Student: The target is a DUF1834 family protein from Parabacteroides, possibly a single domain of it.

Target sequence: MKHILEAVMERLQEQVPDLRYIAEDWGQLDFYNDAPPVKFPCALISVSNIKFESQTAGTRWATMTILIRVADAPAVSGTMAAPEAYRNRAFAIFDLMDTIGNVLYAFGGDEFNELEQKTITHYSREDAIREYAMLFETEYAIDSE

Starting antibody Fv, each chain numbered sequentially: VH: EVQLVESGGGLVQPGGSLRLSCAASEFTLENYRMSWVRQAPGKGLEWVSVILALGWTNYADSVKGRFTISRDNSKNTLYLQMNSLRAEDTGVYYCARDGQQDGFYWGQGTLVTVSS VL: DIQMTQSPSSLSASVGDRVTITCQASQDVYYDLNWYQQKPGKAPKLLIFDITNLQTGVPSRFSASGSGTDFTFTISSLQPEDIATYYCHQDDWFGATFGQGTRLEIK

Structure prediction before any mutation:
């Protein structure tokens, strides 16, 4: 459902101004020649799964799983031996994810149910990019007419 | 139209203090990452400080411990408190708004002169 | 800290010449690399953002390219009004770094 993704992206743009790049995930962090075509910190939004339920009485429901890849590229150490400013820079992605979670908490529209946050998963990368995947779930009715 | 108007510059003696203001109009300042950038006479641009929309702050090493960036959201105004001023702090100070997906939008600057 | 090194530091060229300015970062700056024009007594003016994107109202004779750590800014046919100092700019959400500037003059 295209407009659900657009609603989430617009919500993030309006309510999480420290995100410097918000887009549909088309492989910006995965398939690039020299560098990902993004600014950091970024959020890349995709649908990871849609499950269709069989319903009696003519109403069908879909459960949509929305994946938000949150990424940052700090060039500093986050160790407890590092200066506090370096640690603050390295850990800023966690405050960003907390904000995203809060902004999307119970966010819904006329055509989709309130989002429920499901997981945050760390993705280890071989480059300097730090990435986490935030998983949200919503439901919407499919017209049977 | 978006406007950033800096004020509060002037002549101050070394070791003195000065507070710069940047009044924003046509946008809500607290929703943007905001920076101070300075330029010494005849020299290039030097980033000084930033405040994130989240409220976190950071500073260039040359001013850390002496300068404090802040904002008053009820007045839609950004501030730079400059203490223990040195001759090398002399320059034009620009207030800048970071666009979410583009470069800086600049004010016109205010001159700070640190001289005996 | 990221360092941005511009070359040349100053440049003289004739009207109609192709002018090229380079900027080298000490580390990968990804897509957050911009170019500004500054005329004496004025605030910097954004010309190009995100490496290649021309800002609205900027003449098409301005262009830029690059990736990773190496970036190039080009004026295809120099005009008298292009006399200015040009800066590359790397931005990060906790700070920024500018090149030292390239002063452009007409011969």
């Amino acid at each position: 459902m295209k407009h659900i993704l657009e609603a989430v992206m617009e919500r993030l743009q309006e309510q999480v101004p420290d995100l410097r790049y918000i887009a549909e995930d088309w492989g910006q962090l995965d398939f690039y020649n020299d560098a990902p075509p993004v600014k950091f910190p970024c959020a890349l939004i995709s649908v990871s799964n849609i499950k269709f339920e069989s319903q009696t009485a003519g109403t069908r429901w879909a459960t949509m799983t929305i994946l938000i890849r949150v990424a940052d590229a700090p060039a500093v150490s986050g160790t407890m031996a590092a200066p506090e400013a370096y640690r603050n820079r390295a850990f800023a992605i966690f405050d960003l994810m907390d904000t995203i979670g809060n902004v999307l908490y119970a966010f819904g529209g006329d055509e989709f149910n309130e989002l429920e946050q499901k997981t945050i998963t760390h993705y280890s990368r071989e480059d300097a990019i730090r990435e986490y995947a935030m998983l949200f779930e919503t439901e919407y009715a499919i017209d049977s007419e | 139209e978006v406007q950033l108007v800096e004020s509060g510059g002037g002549l101050v003696q070394p070791g003195g203090s000065l507070r710069l203001s940047c009044a924003a109009s046509e946008f809500t300042l607290e929703n943007y990452r905001m920076s101070w950038v300075r330029q010494a006479p005849g020299k290039g641009l030097e980033w000084v400080s930033v405040i994130l929309a989240l409220g976190w702050t950071n500073y260039a090493d040359s001013v850390k411990g002496r300068f404090t960036i802040s904002r008053d959201n009820s007045k839609n105004t950004l501030y730079l408190q400059m203490n223990s001023l040195r001759a090398e702090d002399t320059g034009v100070y620009y207030c800048a708004r970071d666009g979410q997906q583009d470069g800086f939008y600049w004010g016109q600057g205010t001159l700070v002169t640190v001289s005996s | 800290d990221i360092q941005m090194t511009q070359s040349p530091s100053s440049l003289s060229a004739s009207v109609g010449d192709r002018v090229t300015i380079t900027c080298q970062a000490s580390q990968d700056v990804y897509y957050d690399l911009n170019w500004y024009q500054q005329k004496p007594g004025k605030a910097p003016k954004l010309l190009i953002f995100d490496i290649t994107n021309l800002q609205t109202g900027v003449p098409s004779r301005f262009s830029a390219s690059g990736s990773g750590t190496d970036f190039t800014f080009t004026i295809s046919s120099l005009q008298p009004e292009d006399i200015a100092t040009y800066y590359c700019h790397q931005d990060d959400w906790f700070g920024a770094t500018f090149g030292q500037g390239t002063r452009l003059e007409i011969k």

Tutor: Every structure and effect on binding here is a model's prediction, with no assay behind it.

Student: HC L54, in CDR-H2, rests against target D18 and T99, and its backbone hydrogen-bonds to D18. Is HC L54->V predicted to improve binding, or is it a liability?

Tutor: It's a large predicted liability, leaving no reliable pose. Valine is shorter and branches next to the backbone, so it may lose reach or disturb the loop.

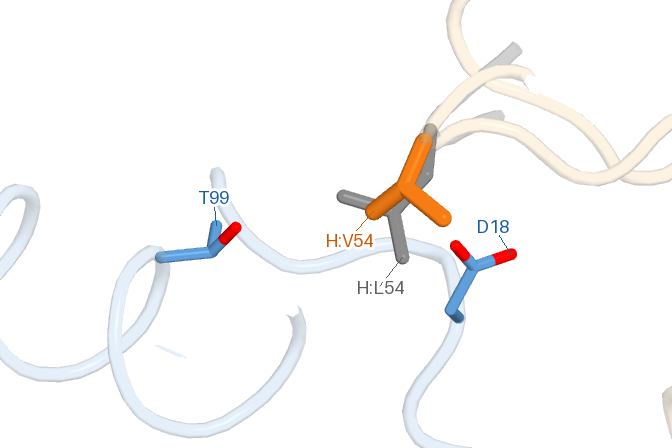
HC L54->V beside target D18 and T99, with the old side chain gray, the new one orange and target residues blue. Only one of the repeated predictions is pictured each time, with dashes for its possible hydrogen bonds; the description keeps to bonds found in a majority of the models.

Student: LC D91, in CDR-L3, lies against target R20 in a salt bridge. Where does the LC D91->E candidate land relative to the parent sequence?

Tutor: About on par in the predictions, so the parent stays. Glutamate keeps the contact and the salt bridge, suggesting room for a longer acid.

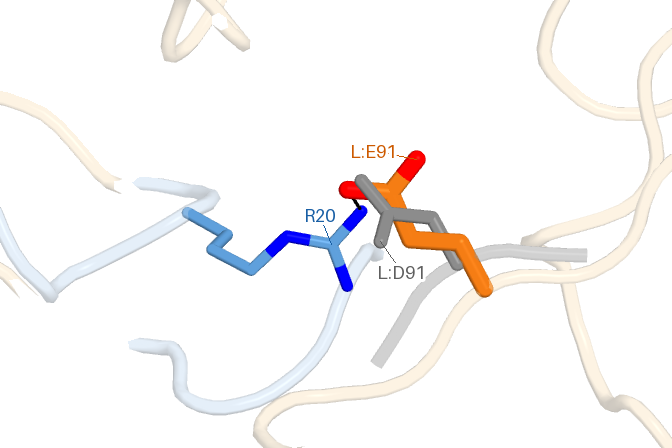
LC D91->E beside target R20.

Student: HC A53, in CDR-H2, touches target P17 and hydrogen-bonds to D18 through its backbone. Comment on HC A53->H + LC D91->Q, which also alters that partner of target R20.

Tutor: The pair strongly disfavours predicted binding, and no dependable pose emerges. Histidine may crowd a snug site, and glutamine lacks the charge that suits R20. Either could be responsible.

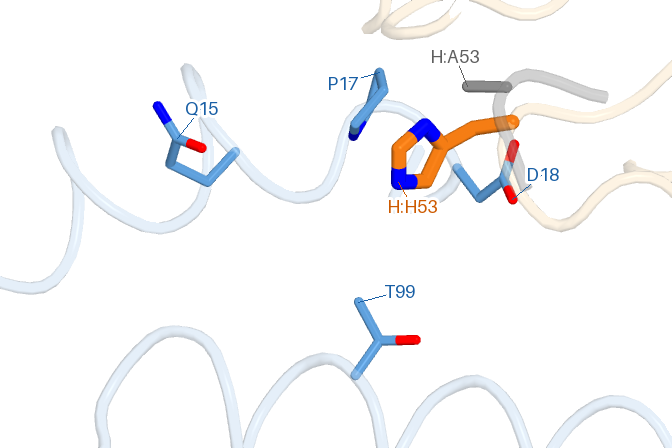
HC A53->H with target Q15, P17, D18 and T99.

Student: HC Q100, in CDR-H3, hydrogen-bonds to the backbone of target Q13. Does HC Q100->T help or hurt?

Tutor: Neither; it's predicted to be about neutral and isn't kept. Threonine makes no lasting contact, so glutamine's hydrogen bond probably contributes little.

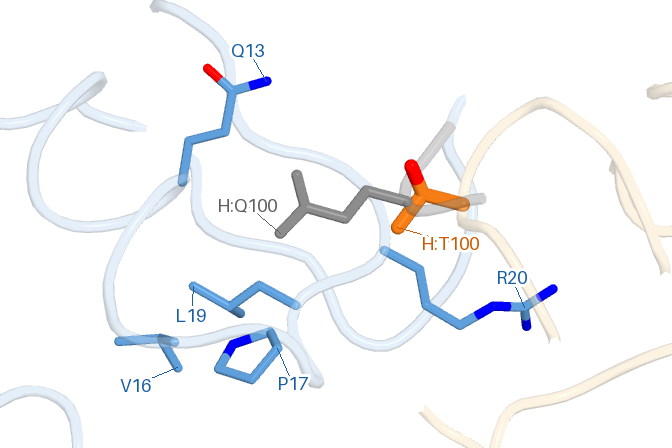
HC Q100->T with target Q13, V16, P17, L19 and R20.

Student: LC D50, in CDR-L2, sits against target K39 and forms a salt bridge with it. Where does LC D50->A land?

Tutor: Far below the parent sequence in the predictions, with no trustworthy pose. Alanine cannot balance the lysine's charge, so that pairing probably helps anchor the complex.

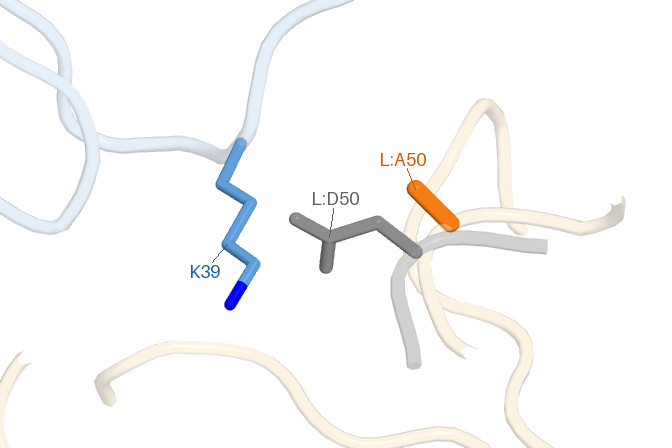
LC D50->A, overlaid on the parent's pose, beside target K39.

Student: In CDR-L3, LC W93 contacts target D18, P41, D72, R89, A92 and L96, hydrogen-bonding to D72. LC F94 touches target R89 and A92. Comment on LC W93->F + LC F94->L.

Tutor: It disfavours predicted binding. LC F93 loses target D72 and L96, and LC L94 keeps only R89. Smaller side chains likely fill the site less well, and phenylalanine has no ring NH to donate, but the effects aren't separable here.

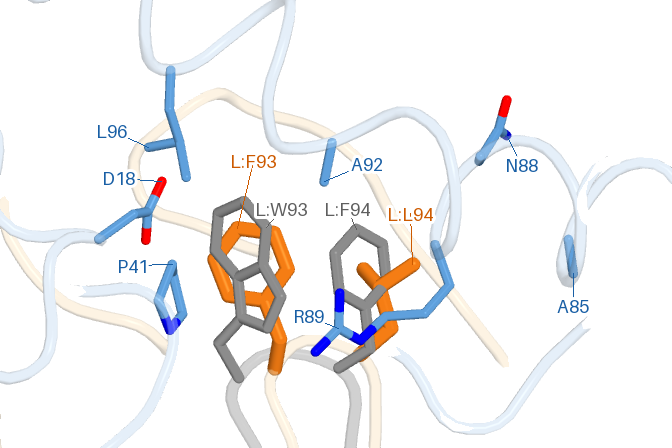
LC W93->F + LC F94->L with target D18, P41, R89, A92 and L96.

Student: In CDR-L1, LC Q27 grazes target A75, while LC Y30 lies against target A35, P36, F40, A73 and I129. HC A53 and LC W93 sit as before. Is HC A53->N + LC Q27->V + LC Y30->L + LC W93->L an improvement or a liability?

Tutor: A large predicted liability, without a credible pose. Losing broad aromatic surfaces is a plausible cause, though no single replacement can be blamed.

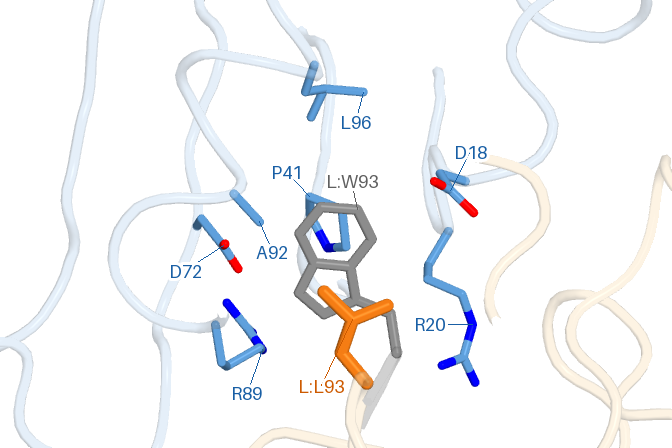
LC W93->L with target D18, P41, D72, R89 and L96.

Student: HC W56, in CDR-H2, covers target N88, A92 and D95, hydrogen-bonding to D95. Where does HC W56->Y + HC Q100->I + LC D50->T + LC F94->M land, given that it also alters the partners of target Q13, K39 and R89?

Tutor: Below the parent sequence in the predictions, and its pose is uncertain. Removing the acid facing K39 again may matter, but the other replacements cloud the picture.

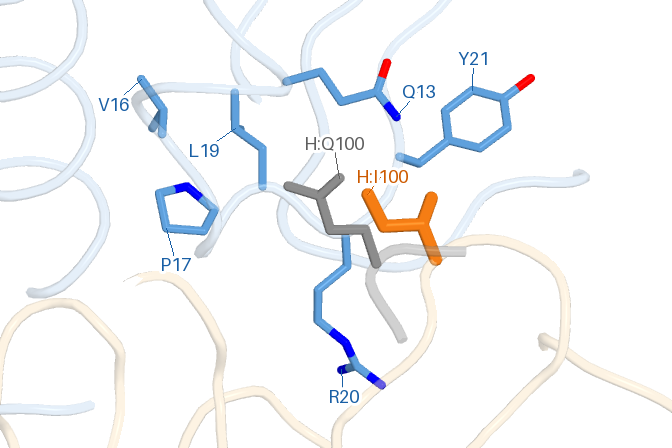
HC Q100->I with target Q13, V16, P17, L19 and R20.

Student: Comment on HC Q100->R, at the glutamine that reaches the backbone of target Q13.

Tutor: It favours predicted binding and becomes the parent sequence. Arginine hydrogen-bonds to the backbone of target Q13, V16 and L19 and lies along Q13, P17, L19 and R20. Its own backbone bonds to target K39, and HC L54 gains target L96. The long side chain and its guanidinium donors probably reach carbonyls that glutamine and threonine cannot.

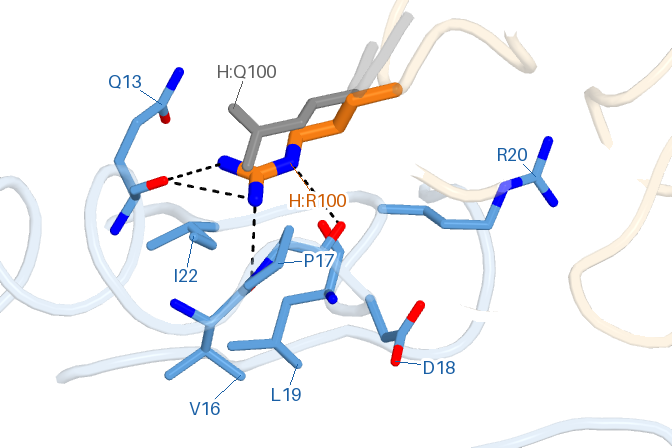
HC Q100->R with target Q13, V16, P17, L19 and R20.

Student: HC N31, in CDR-H1, brushes target P17, and HC D102, in CDR-H3, brushes K39. LC F94 touches target R89 and A92, while LC A96 has no regular contact. Does HC N31->R + HC D102->E + LC F94->M + LC A96->S help or hurt?

Tutor: It improves predicted binding, and all four replacements carry forward. HC R31 forms a salt bridge with target E14 and hydrogen-bonds to its backbone. LC M94 keeps R89 and A92, while HC E102 and LC S96 make no stable contact. Elsewhere, HC L52 gains target D18 and LC I2 gains A75, but HC L54 loses L96 and HC W56 loses N88. The gain can't be assigned to one replacement.

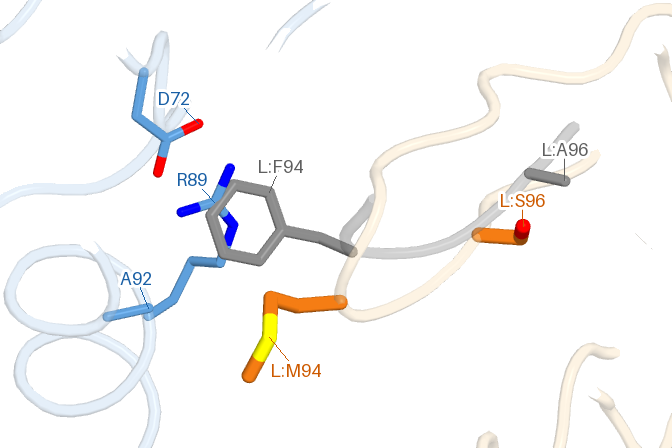
LC F94->M + LC A96->S with target D72, R89 and A92.

Student: HC L54 meets target D18 and T99, HC G99 skims R20, LC Y30 covers P36, F40, A73 and I129, and LC D32 forms salt bridges with R20 and K39. Where does HC L54->S + HC G99->Q + LC Y30->F + LC D32->T land?

Tutor: Far below the parent sequence in the predictions, with no settled pose. Lost hydrophobic bulk, lost charge or a stiffer CDR-H3 could each contribute.

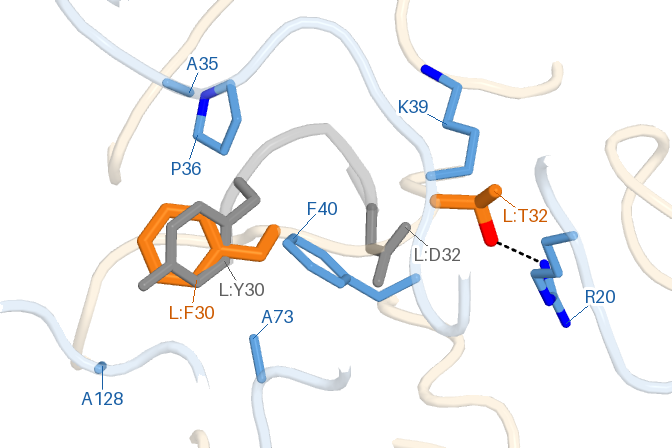
LC Y30->F + LC D32->T with target R20, P36, K39, F40 and A73.

Student: HC R31 pairs with target E14, and HC W56 now rests on target D95 and L96. Comment on HC R31->V + HC W56->H.

Tutor: It strongly disfavours predicted binding, and the model finds no convincing pose. Histidine may cover that helix poorly, but the simultaneous change at HC 31 leaves the cause open.

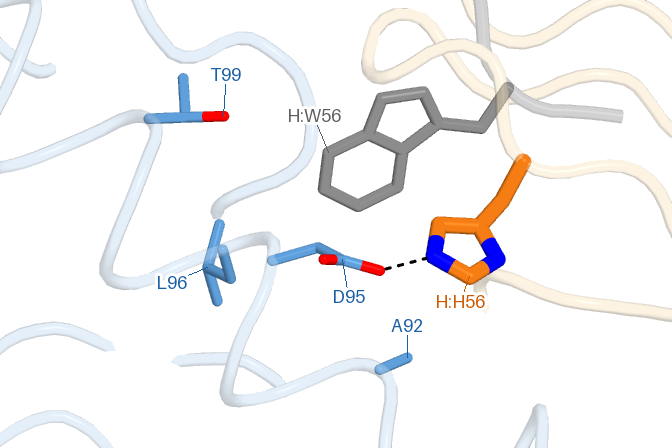
HC W56->H with target A92, D95, L96 and T99.

Student: LC D32, in CDR-L1, pairs with target R20 and K39, and LC M94 touches target R89 and A92. Is LC D32->N + LC M94->Y an improvement or a liability?

Tutor: A predicted liability. Asparagine only grazes R20 and K39, tyrosine keeps methionine's partners, and HC L52 loses target D18. The missing charge is the likelier cause, though it isn't isolated.

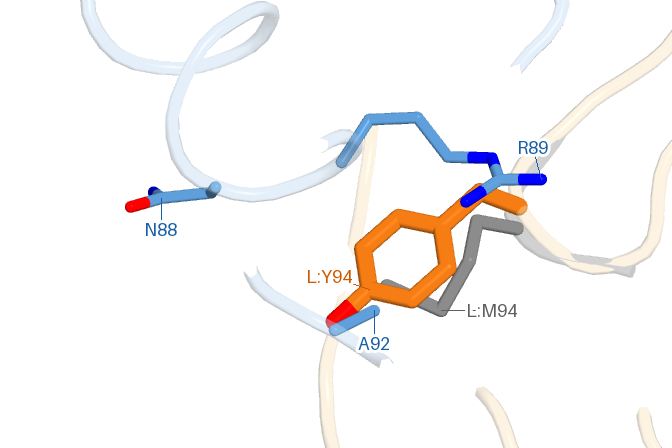
LC M94->Y with target N88, R89 and A92.

Student: LC W93 still spans its site from target D18 to L96 and bonds to D72. Where does LC W93->L alone land?

Tutor: Below the parent sequence in the predictions. Leucine retains only target P41 and R89. LC Y30 loses target I129, LC Y31 loses A35 and LC D32 loses its K39 salt bridge, despite gains for HC W56 and HC R100. The indole's breadth and hydrogen bond probably help seat the light chain.

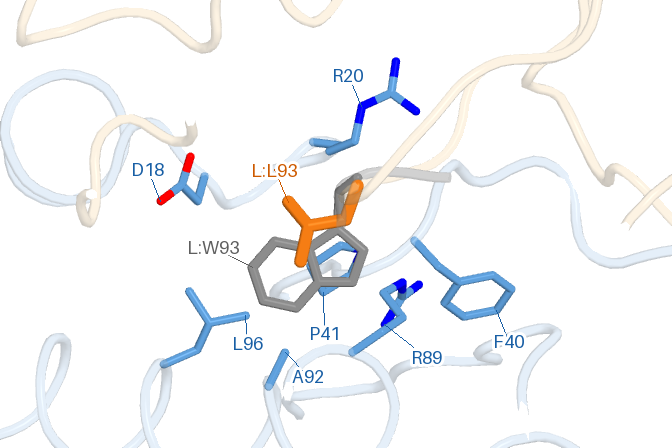
LC W93->L with target D18, P41, R89, A92 and L96.

Student: HC L52, in CDR-H2, leans on target D18. Comment on HC L52->I + LC W93->F, which revisits that same tryptophan.

Tutor: It strongly disfavours predicted binding. Isoleucine keeps D18, but phenylalanine again loses target D72 and L96. HC L54 and HC W56 gain contacts while LC Y30 and LC Y31 shed some. This fits a need for tryptophan, though isoleucine may share the blame.

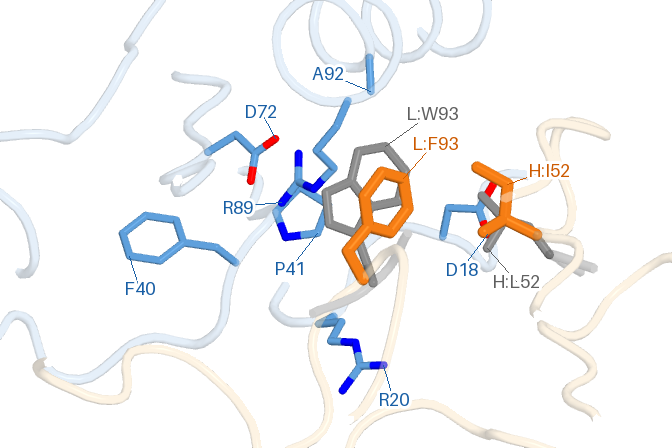
HC L52->I + LC W93->F with target D18, P41, D72, R89 and A92.

Student: HC R31 holds its salt bridge to target E14. HC D98, in CDR-H3, began paired with target R20 but now has no consistent contact. Does HC R31->I + HC D98->S help or hurt?

Tutor: It improves predicted binding and becomes the parent sequence. Isoleucine just brushes target P17, serine makes no steady contact, and HC R33 stops resting on target R20. The contacts don't explain the gain, but the E14 salt bridge appears dispensable.

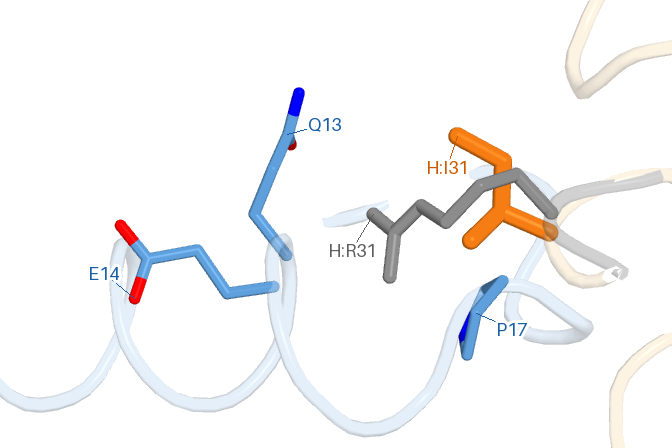
HC R31->I with target Q13, E14 and P17.

Student: Which design comes out best overall?

Tutor: That last candidate, with a confidently modelled interface and far better predicted binding than the start. It carries HC N31->I + HC D98->S + HC Q100->R + HC D102->E + LC F94->M + LC A96->S.

Final sequence: VH: EVQLVESGGGLVQPGGSLRLSCAASEFTLEIYRMSWVRQAPGKGLEWVSVILALGWTNYADSVKGRFTISRDNSKNTLYLQMNSLRAEDTGVYYCARSGRQEGFYWGQGTLVTVSS VL: DIQMTQSPSSLSASVGDRVTITCQASQDVYYDLNWYQQKPGKAPKLLIFDITNLQTGVPSRFSASGSGTDFTFTISSLQPEDIATYYCHQDDWMGSTFGQGTRLEIK

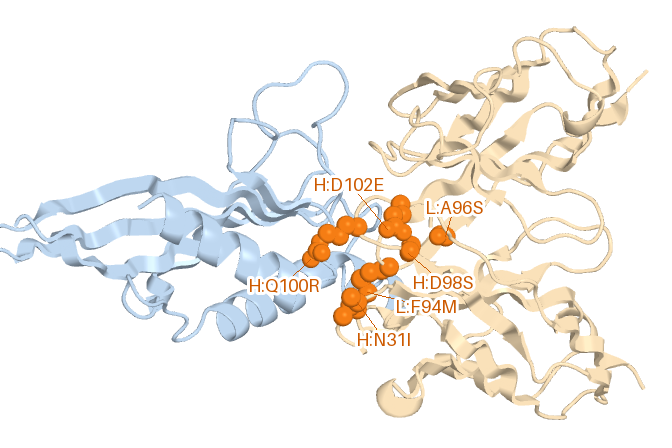
The final complex, with the target pale blue, the binder pale orange and side chains that differ from the start as orange spheres.

Student: What does this target want from a binder?

Tutor: The predictions favour acids facing its basic loop residues: LC D50 at target K39, LC D32 at R20 and K39, and aspartate or glutamate at LC 91 for R20. They also favour tryptophan at LC 93, bonding to target D72, arginine at HC 100 for the backbone from target Q13 to L19, and leucine at HC 54 against target D18 and T99.

With weaker support, since they change only in combinations, they favour keeping HC A53 small and retaining the aromatics HC W56 and LC Y30. HC 31 needs no charge, and methionine serves at LC 94. The changes to avoid are neutralising those light-chain acids, shrinking LC W93 and shortening HC L54.